Side-chain changes in a minibinder against a cupin protein

A tryptophan at the very end of the chain marks the binding site on this target, a cupin domain-containing protein from Pseudomonadota. The rest of the site is mostly loops, with leucines and methionines among charged side chains.

Target sequence: MNREEIIIRLGLSRHLEGGYFSETYRSDGRNELDTPRGRRAAVSAIQYMLTDDSPVDVFHSKHSDGLTFFHLGSPITYHLIYEDGSYHKVVLGPDLSAGHRLQLFVPGGTWKAAELEAGTFGLVSDVAAPGWDMSDMCLALRGELLEKFPQHAEVITRLGLVQW

The starting binder, 81 residues long: SLKMLTKLFFAARLMIQKAVKENGKDNPKDLSADQTRALLAKIEALMKKAAEDVTDEEKEEIKQVFEFFKGELEKIIAKNQ

The two are predicted to dock like this:
């Protein structure tokens, strides 16, 4: 099954951030939580596809905890900078013998970037707990991240958000 | 192009983040209707500037980016009026 068939069958839409996505679940109106940042759904989930014409999800963080699940396609490389400044690289993909993982937990406050290094697409699901809303995402420009984590200059220069 | 749209989308996201912080809030949903209208006007100005000297296809794509943010911010305005 090729990329275009998957997009149609899953009802993925072109995302303004790049790639394709669809929200598949949100627990609003059923289970909501009071949080320090306001009332939130307990959980939300999307399906998300990186593509060769949009292969990078730039460094960002969110307040909610996140779980990412690999589904189909080429491996996706995740770059994580934790609040303590430590860096971890994780490849989500189908080949466990190559050290690929099928899922990834990202605690809230961790800076995460992702890239599709080869192939035409990689498909994941992203789950946020509490559920994602516009207040959840934390952005920083590449220069701000370089100031905060100068020891990771190479990956931040390559995958950091550049001002328009 | 997709690269331009991604940069424009994140530029608008940054404007929202800054407006929320500048008004002493933690969540865009807590902005007053007037604060949200001012933010929307700034985002509209950004989109109009981005639409200068681009193709018709790119203008339509920029319009879609603007309509996304307009839709989200109008919900906040309606709630907080």
């Amino acid at each position: 099954m090729n990329r275009e068939e998957i997009i149609i069958r899953l009802g993925l839409s072109r995302h303004l951030e790049g790639g394709y996505f669809s929200e598949t679940y949100r627990s609003d109106g059923r289970n909501e939580l009071d949080t320090p940042r306001g009332r939130r759904a307990a959980v939300s989930a999307i399906q998300y596809m990186l593509t060769d014409d949009s292969p990078v999800d730039v460094f960002h963080s969110k307040h909610s905890d996140g779980l990412t699940f690999f589904h189909l396609g080429s491996p996706i490389t995740y770059h994580l900078i934790y609040e303590d400044g430590s860096y971890h690289k994780v490849v989500l993909g189908p080949d466990l013998s190559a050290g690929h993982r099928l899922q990834l937990f990202v605690p809230g406050g961790t800076w995460k970037a992702a890239e599709l290094e080869a192939g035409t697409f990689g498909l994941v699901s992203d789950v946020a707990a509490p559920g994602w809303d516009m207040s959840d995402m934390c952005l920083a420009l590449r220069g701000e991240l370089l100031e905060k984590f100068p020891q990771h200059a190479e990956v931040i220069t390559r995958l950091g958000l550049v001002q328009w | 192009s997709l690269k331009m749209l991604t940069k424009l989308f994140f530029a608008a996201r940054l404007m929202i983040q800054k407006a929320v912080k500048e008004n002493g809030k933690d969540n865009p949903k807590d902005l007053s209707a007037d604060q949200t209208r001012a933010l929307l006007a700034k985002i509209e100005a950004l989109m109009k500037k981005a639409a200068e000297d681009v193709t018709d296809e790119e203008k339509e794509e920029i319009k879609q980016v603007f309509e996304f943010f307009k839709g989200e911010l109008e919900k906040i305005i309606a709630k907080n009026q």

The binder's first helix supplies much of the interface, touching target L16, E17, L139 and that tryptophan, W164, while the following loop meets target R37, D133 and S135. All structures here are predicted, and the binding outcomes are computed from them rather than measured. Each step is made on the running best and compared with it.

Step 1. R13->H changes a first-helix arginine that lies against target W132 and L139. In the computational screen, it is predicted to strengthen binding greatly, and it is carried forward. The histidine keeps target L139 and trades W132 for M137, which binder F9 now reaches too, although binder L8 and L14 lose contacts. A compact, mostly neutral ring probably suits this nonpolar patch better than a long cation.

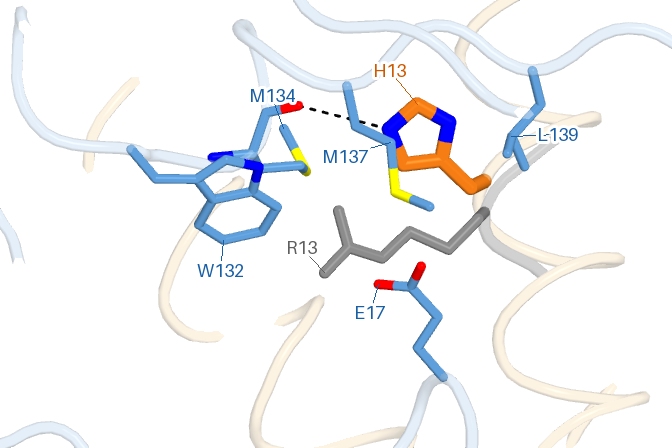
R13->H, with the old side chain in gray, the new one in orange, and target E17, W132, M134, M137 and L139 in blue. Each close-up shows one of several predicted models, with close polar atoms joined by dashes; the text counts only contacts that most of the models share.

Step 2. K3->S + I16->M alters a lysine with no steady target contact and a first-helix isoleucine resting on target M134. With this pair in place, the running best is predicted to be outperformed, so both changes stay. Binder S3 hydrogen-bonds to target R14, binder M16 remains on target M134, and binder T6 gains a hydrogen bond to the target's G18 backbone. Replacing a positive charge near an arginine plausibly helps, but neither change can be credited alone.

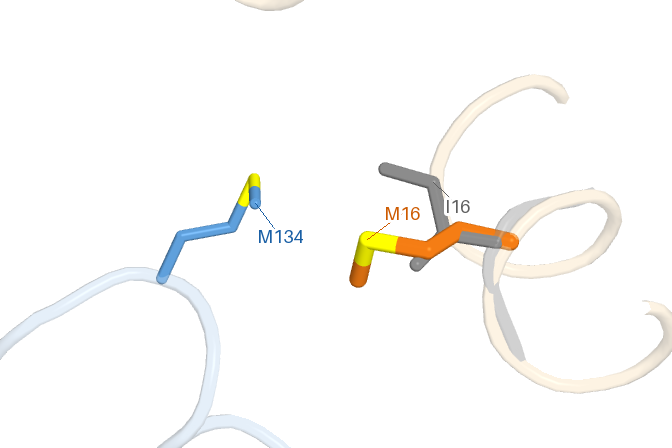
I16->M beside target M134.

Step 3. K29->Y replaces the binder loop's lysine, which forms a salt bridge with target D133. The computed verdict is essentially unchanged binding, and the lysine stays. The tyrosine lies against target D133 and S135, and binder P28 regains target M134. That packing may make up for the missing charge pair.

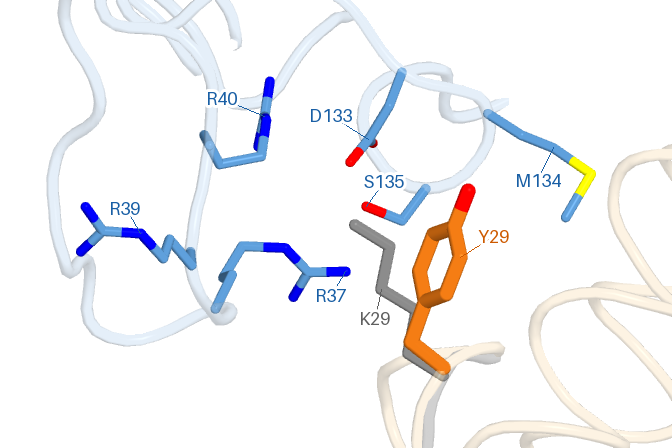
K29->Y with target R37, R40, D133 and S135.

Step 4. E72->Y changes a third-helix glutamate that touches target M134. Against the running best, the variant roughly ties on predicted affinity and is set aside. The tyrosine keeps that contact and adds hydrogen bonds to target D133 and the S135 backbone. These may do little more than replace bonds to water.

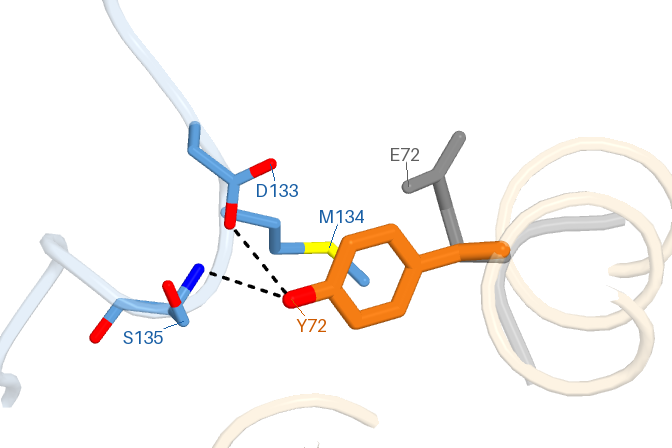
E72->Y with target D133, M134 and S135.

Step 5. H13->F swaps a histidine that now touches target M134, M137 and L139 and hydrogen-bonds to the M137 backbone. Introduced into this binder, it is predicted to be about neutral, so histidine remains. Phenylalanine keeps target M137 and L139 without the hydrogen bond. This suggests that histidine's advantage over arginine comes from ring shape or loss of charge more than from that bond.

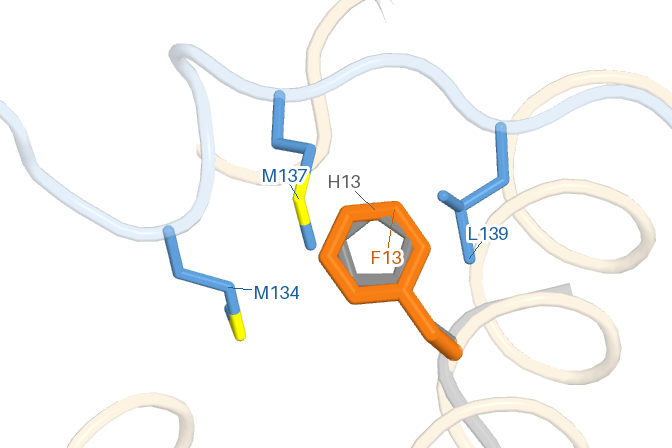
H13->F with target M134, M137 and L139.

Step 6. L8->M + N27->S changes a first-helix leucine on target W164 and a loop asparagine that touches target R37 and hydrogen-bonds to its backbone. The screen predicts about the same binding, and neither change is kept. Binder M8 has no steady partner and S27 only grazes target R37 and S135, while binder F10 picks up target W164. Either that compensates, or the old contacts contribute little.

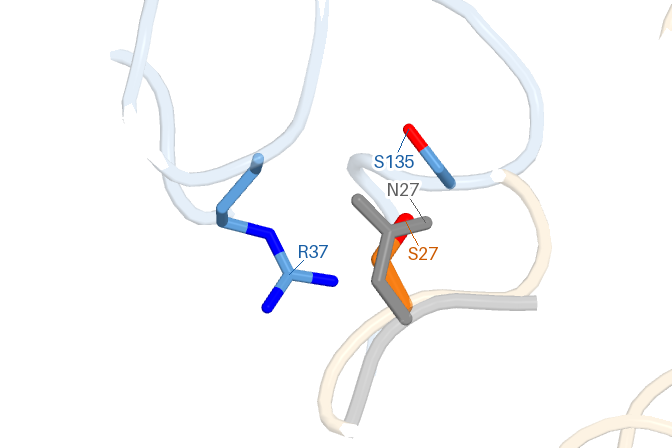
N27->S near target R37 and S135.

Step 7. K29->D reverses the charge of the lysine paired with target D133. If this change goes ahead, the running best is expected to be by far the better binder, so it is dropped. The salt bridge disappears, the aspartate only brushes target R40, and binder N27 loses its hydrogen bond to the target's R37 backbone. Since tyrosine is tolerated here, the likely trouble is placing a negative charge near target D133, beyond simply losing the bridge.

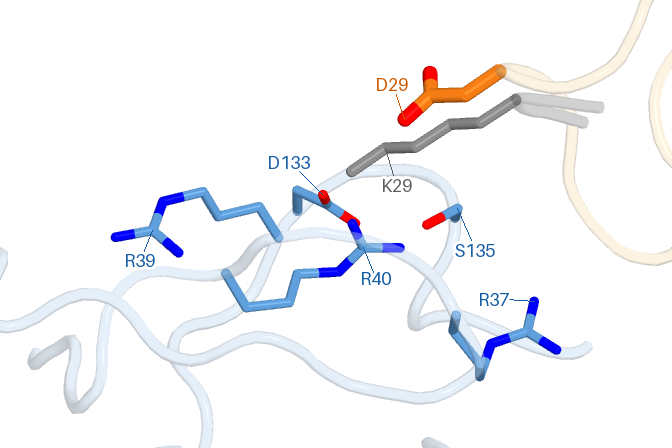
K29->D with target R37, R39, R40, D133 and S135.

Step 8. L5->S + K29->S puts serines in place of a first-helix leucine on target R14 and L16 and the lysine that bridges to target D133. The variant loses to the running best on predicted affinity and is discarded. Binder S5 hardly reaches target L16, S29 has no steady contact, and binder T6 and N27 lose hydrogen bonds to the target backbone, though N27 gains another to target R37. Serine is probably too short at one or both positions, but the effects cannot be separated.

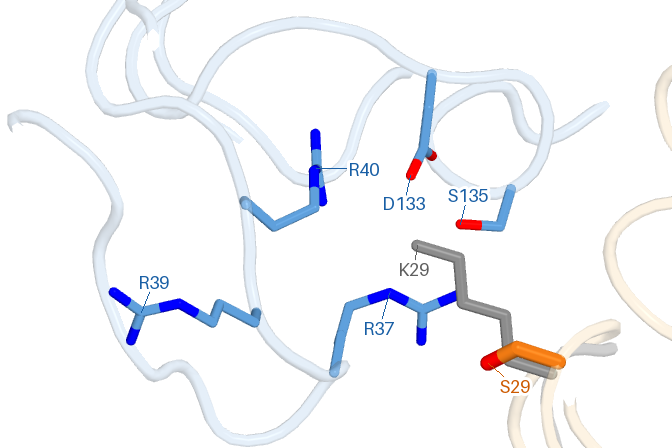
K29->S with target R37, R39, R40, D133 and S135.

Step 9. Q64->E puts a charge on a third-helix residue that only skims target R14. The model makes this a roughly neutral change for binding, and glutamine stays. The glutamate forms a salt bridge with that arginine, while binder T6 loses its hydrogen bond to the target's G18 backbone. Gain and loss may cancel.

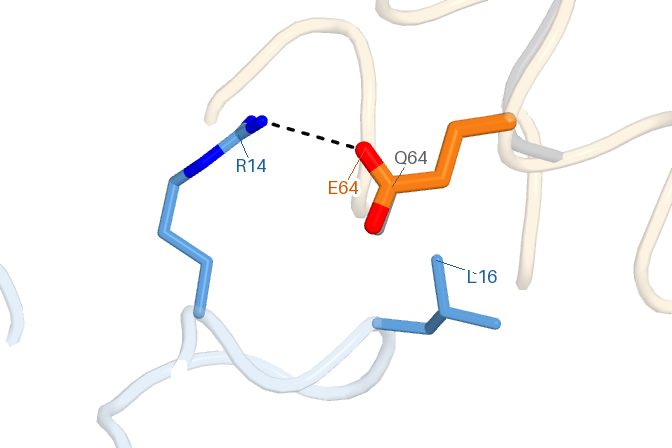
Q64->E near target R14 and L16.

Step 10. A50->K lengthens a second-helix alanine that has no steady target contact in the running best. Binding comes out about the same in the prediction, and the change is not retained. Both the lysine and binder M4 now touch target W164, so extra contact with this tryptophan seems insufficient by itself.

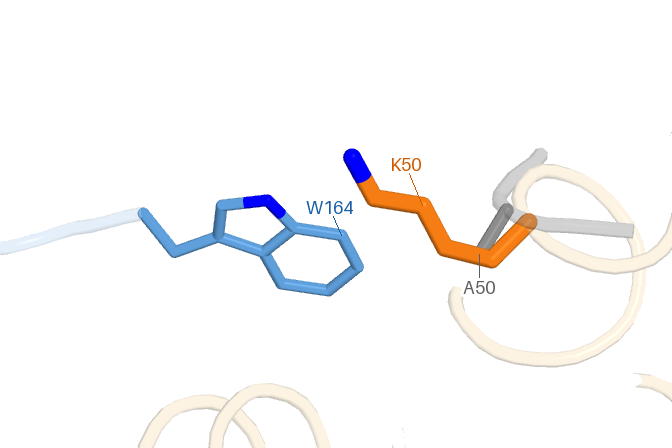
A50->K beside target W164.

Step 11. F10->H replaces a first-helix phenylalanine set against target E17, V58, L139 and L161. In the screen, it is predicted to leave binding much as it is, and phenylalanine stays. The smaller, more polar ring holds on to only target L139 and L161. Those leucines may be the partners that matter most here.

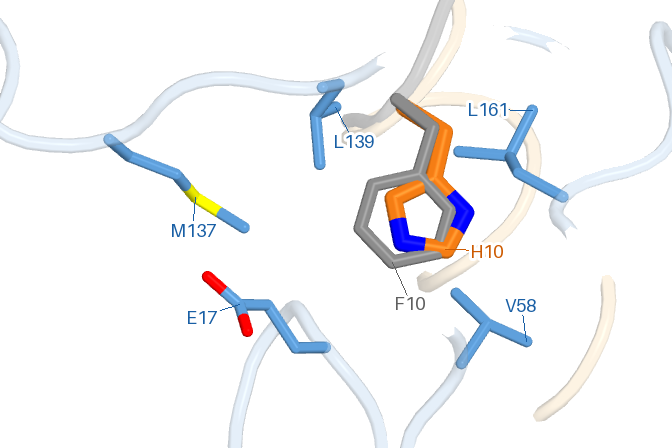
F10->H with target E17, V58, M137, L139 and L161.

Step 12. F9->G removes the neighbouring ring, which covers target L16, E17 and M137. With this change, the running best is predicted to be roughly matched, and it keeps its place. Glycine makes no steady target contact and generally destabilizes helices, so the contacts do not explain the tie.

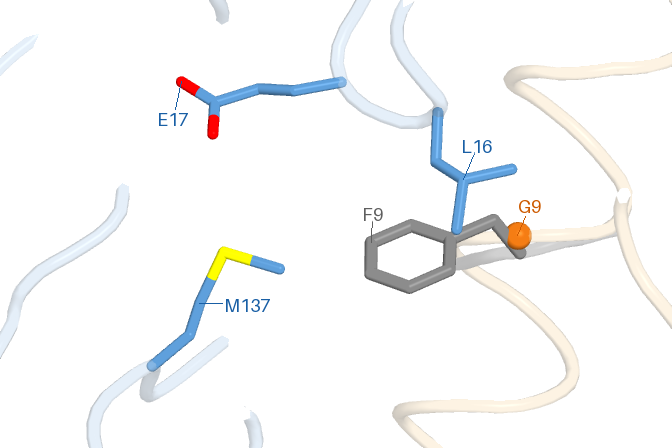
F9->G with target L16, E17 and M137.

Step 13. L8->A shortens the first-helix leucine that leans on target W164. The predicted verdict is improved binding, and this becomes the running best. Alanine still touches the tryptophan, and binder M4 now joins it. Because that M4 contact also appears in step 10 without benefit, the likelier explanation is that a small, helix-friendly side chain lets the indole settle more comfortably than leucine or methionine does.

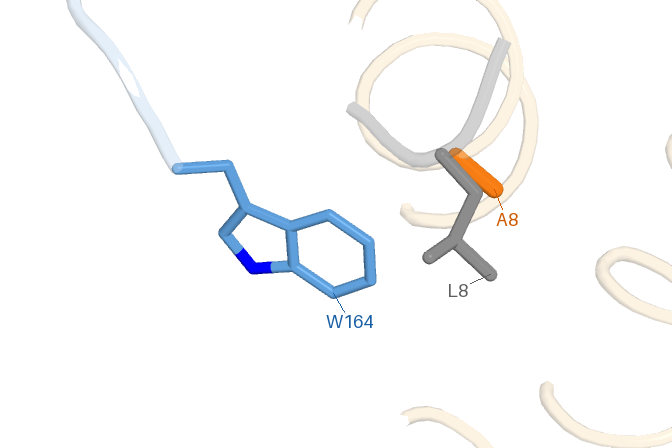
L8->A beside target W164.

Step 14. F9->L exchanges the ring, now on target L16 and M137, for a branched aliphatic side chain. Against the running best, the variant loses on modelled affinity and is left behind. Leucine touches target L16 and E17 but not M137, and binder E61 loses its salt bridge with target R14, although the backbone of binder D26 gains a hydrogen bond to target R37. Lost ring packing is an incomplete explanation, given that glycine ties on the previous running best.

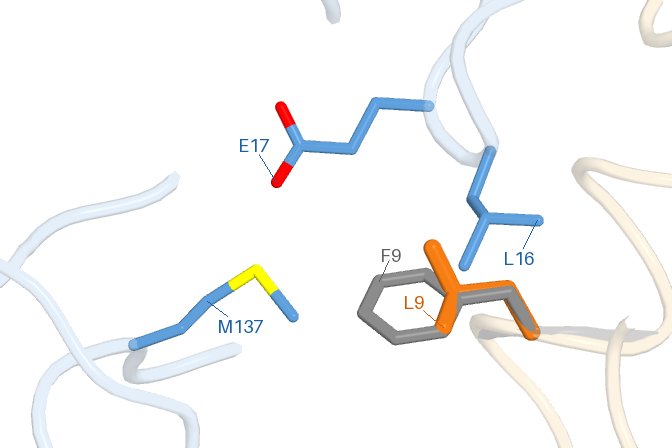
F9->L with target L16, E17 and M137.

Step 15. F10->W enlarges the ring that sits against target E17, V58, L139 and L161. Introduced into this binder, it is a predicted setback for binding and is not kept. Tryptophan retains those partners and adds target M137, while binder H13 loses its hydrogen bond to that residue's backbone. The bond looks dispensable in step 5, so its loss may be a symptom of crowding, which would also fit the tolerance for the smaller histidine at position 10.

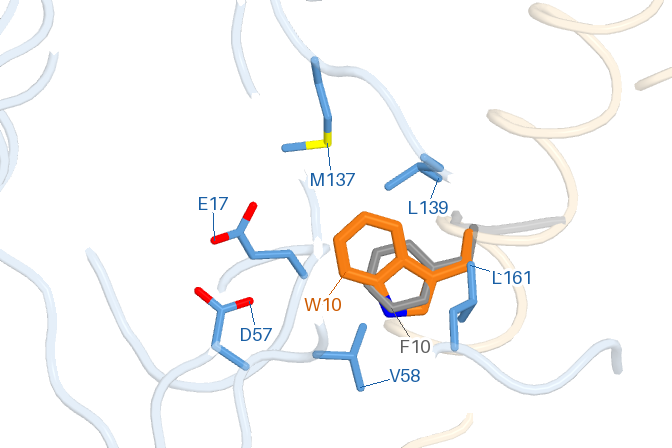
F10->W with target E17, D57, V58, M137, L139 and L161.

Step 16. P28->L replaces a proline in the binder loop that rests on target S135. The screen predicts weaker binding, so proline stays. The leucine's backbone hydrogen-bonds to target S135, and binder D26 and N27 gain hydrogen bonds to target R37, but binder K29 loses its bridge to target D133 and binder T6 leaves target L16. Proline's rigidity probably holds the loop in a shape worth more than the new bonds.

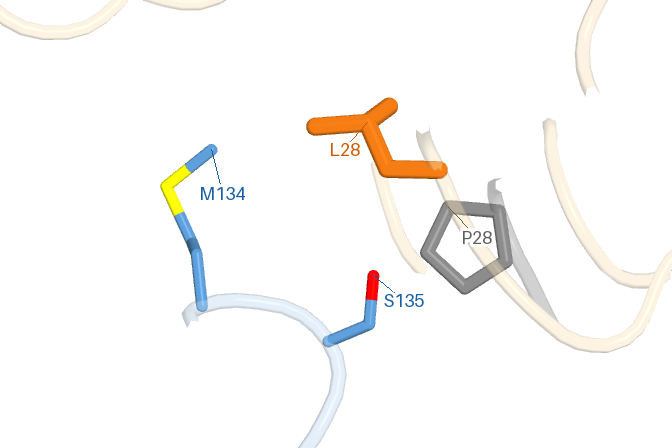
P28->L near target M134 and S135.

Step 17. A50->V adds bulk to the second-helix alanine, which by now touches target W164. If it goes ahead, the running best is expected to be about matched, so alanine is retained. Valine touches the same tryptophan while binder A8 loses it, apparently exchanging one nonpolar contact for another.

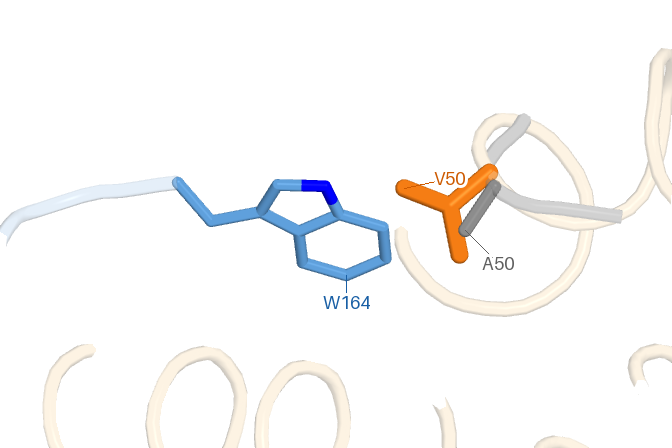
A50->V beside target W164.

Step 18. K7->Q removes the charge from a first-helix residue lying along target W164. The computed verdict is little change in binding, and the running best stands. Glutamine keeps the packing and adds a hydrogen bond to the tryptophan. The packing common to both side chains may matter more than the group at the tip.

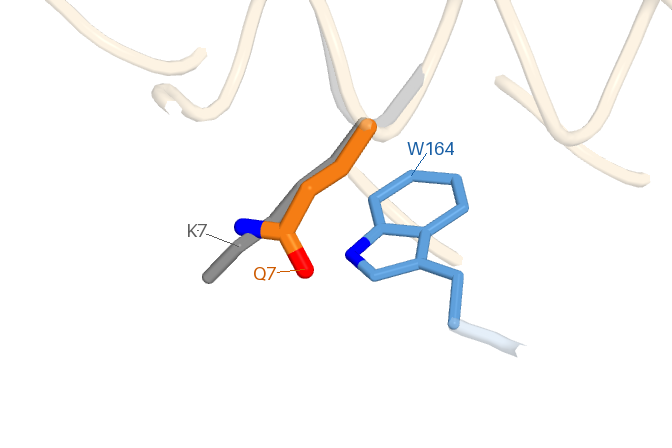
K7->Q beside target W164.

The best design overall is the one from step 13, carrying K3->S + L8->A + R13->H + I16->M. It is predicted to bind far better than the start, and its interface is modelled with confidence.

Final sequence: SLSMLTKAFFAAHLMMQKAVKENGKDNPKDLSADQTRALLAKIEALMKKAAEDVTDEEKEEIKQVFEFFKGELEKIIAKNQ

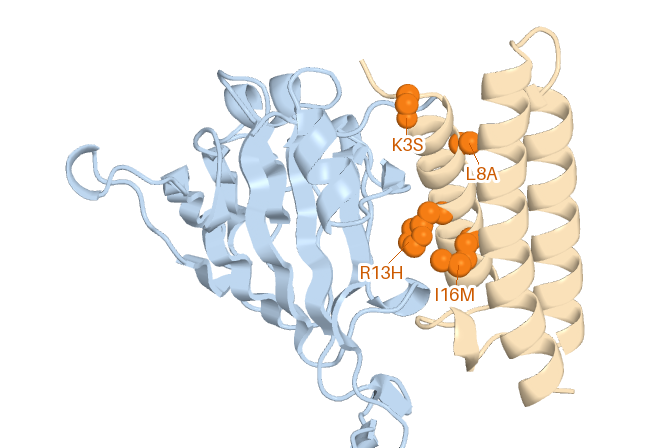
The whole final complex, with the target in pale blue, the binder in pale orange and the side chains that differ from the start as orange spheres.

The predictions favor a binder whose first helix lays well-fitted, mostly nonpolar side chains across the target's loops. Binder position 13 does best with a compact ring, histidine or phenylalanine, against target M137 and L139. Position 10 suits a ring of similar size on target L139 and L161, and position 8 a small alanine beside target W164. Serine at 3 and methionine at 16, facing target R14 and M134 respectively, are favored as a pair. In the binder loop, the models prefer proline at 28 and, at 29, a residue that reaches target D133, whether by lysine's charge or tyrosine's packing.

The predictions argue most strongly against arginine at binder position 13 and aspartate at 29. They also disfavor tryptophan at 10, leucine at 9 or 28, and serines at 5 and 29 together. Added hydrogen bonds, salt bridges or bulk at positions 7, 50, 64 and 72 bring no clear predicted gain, so this target appears to reward fit more than extra contacts.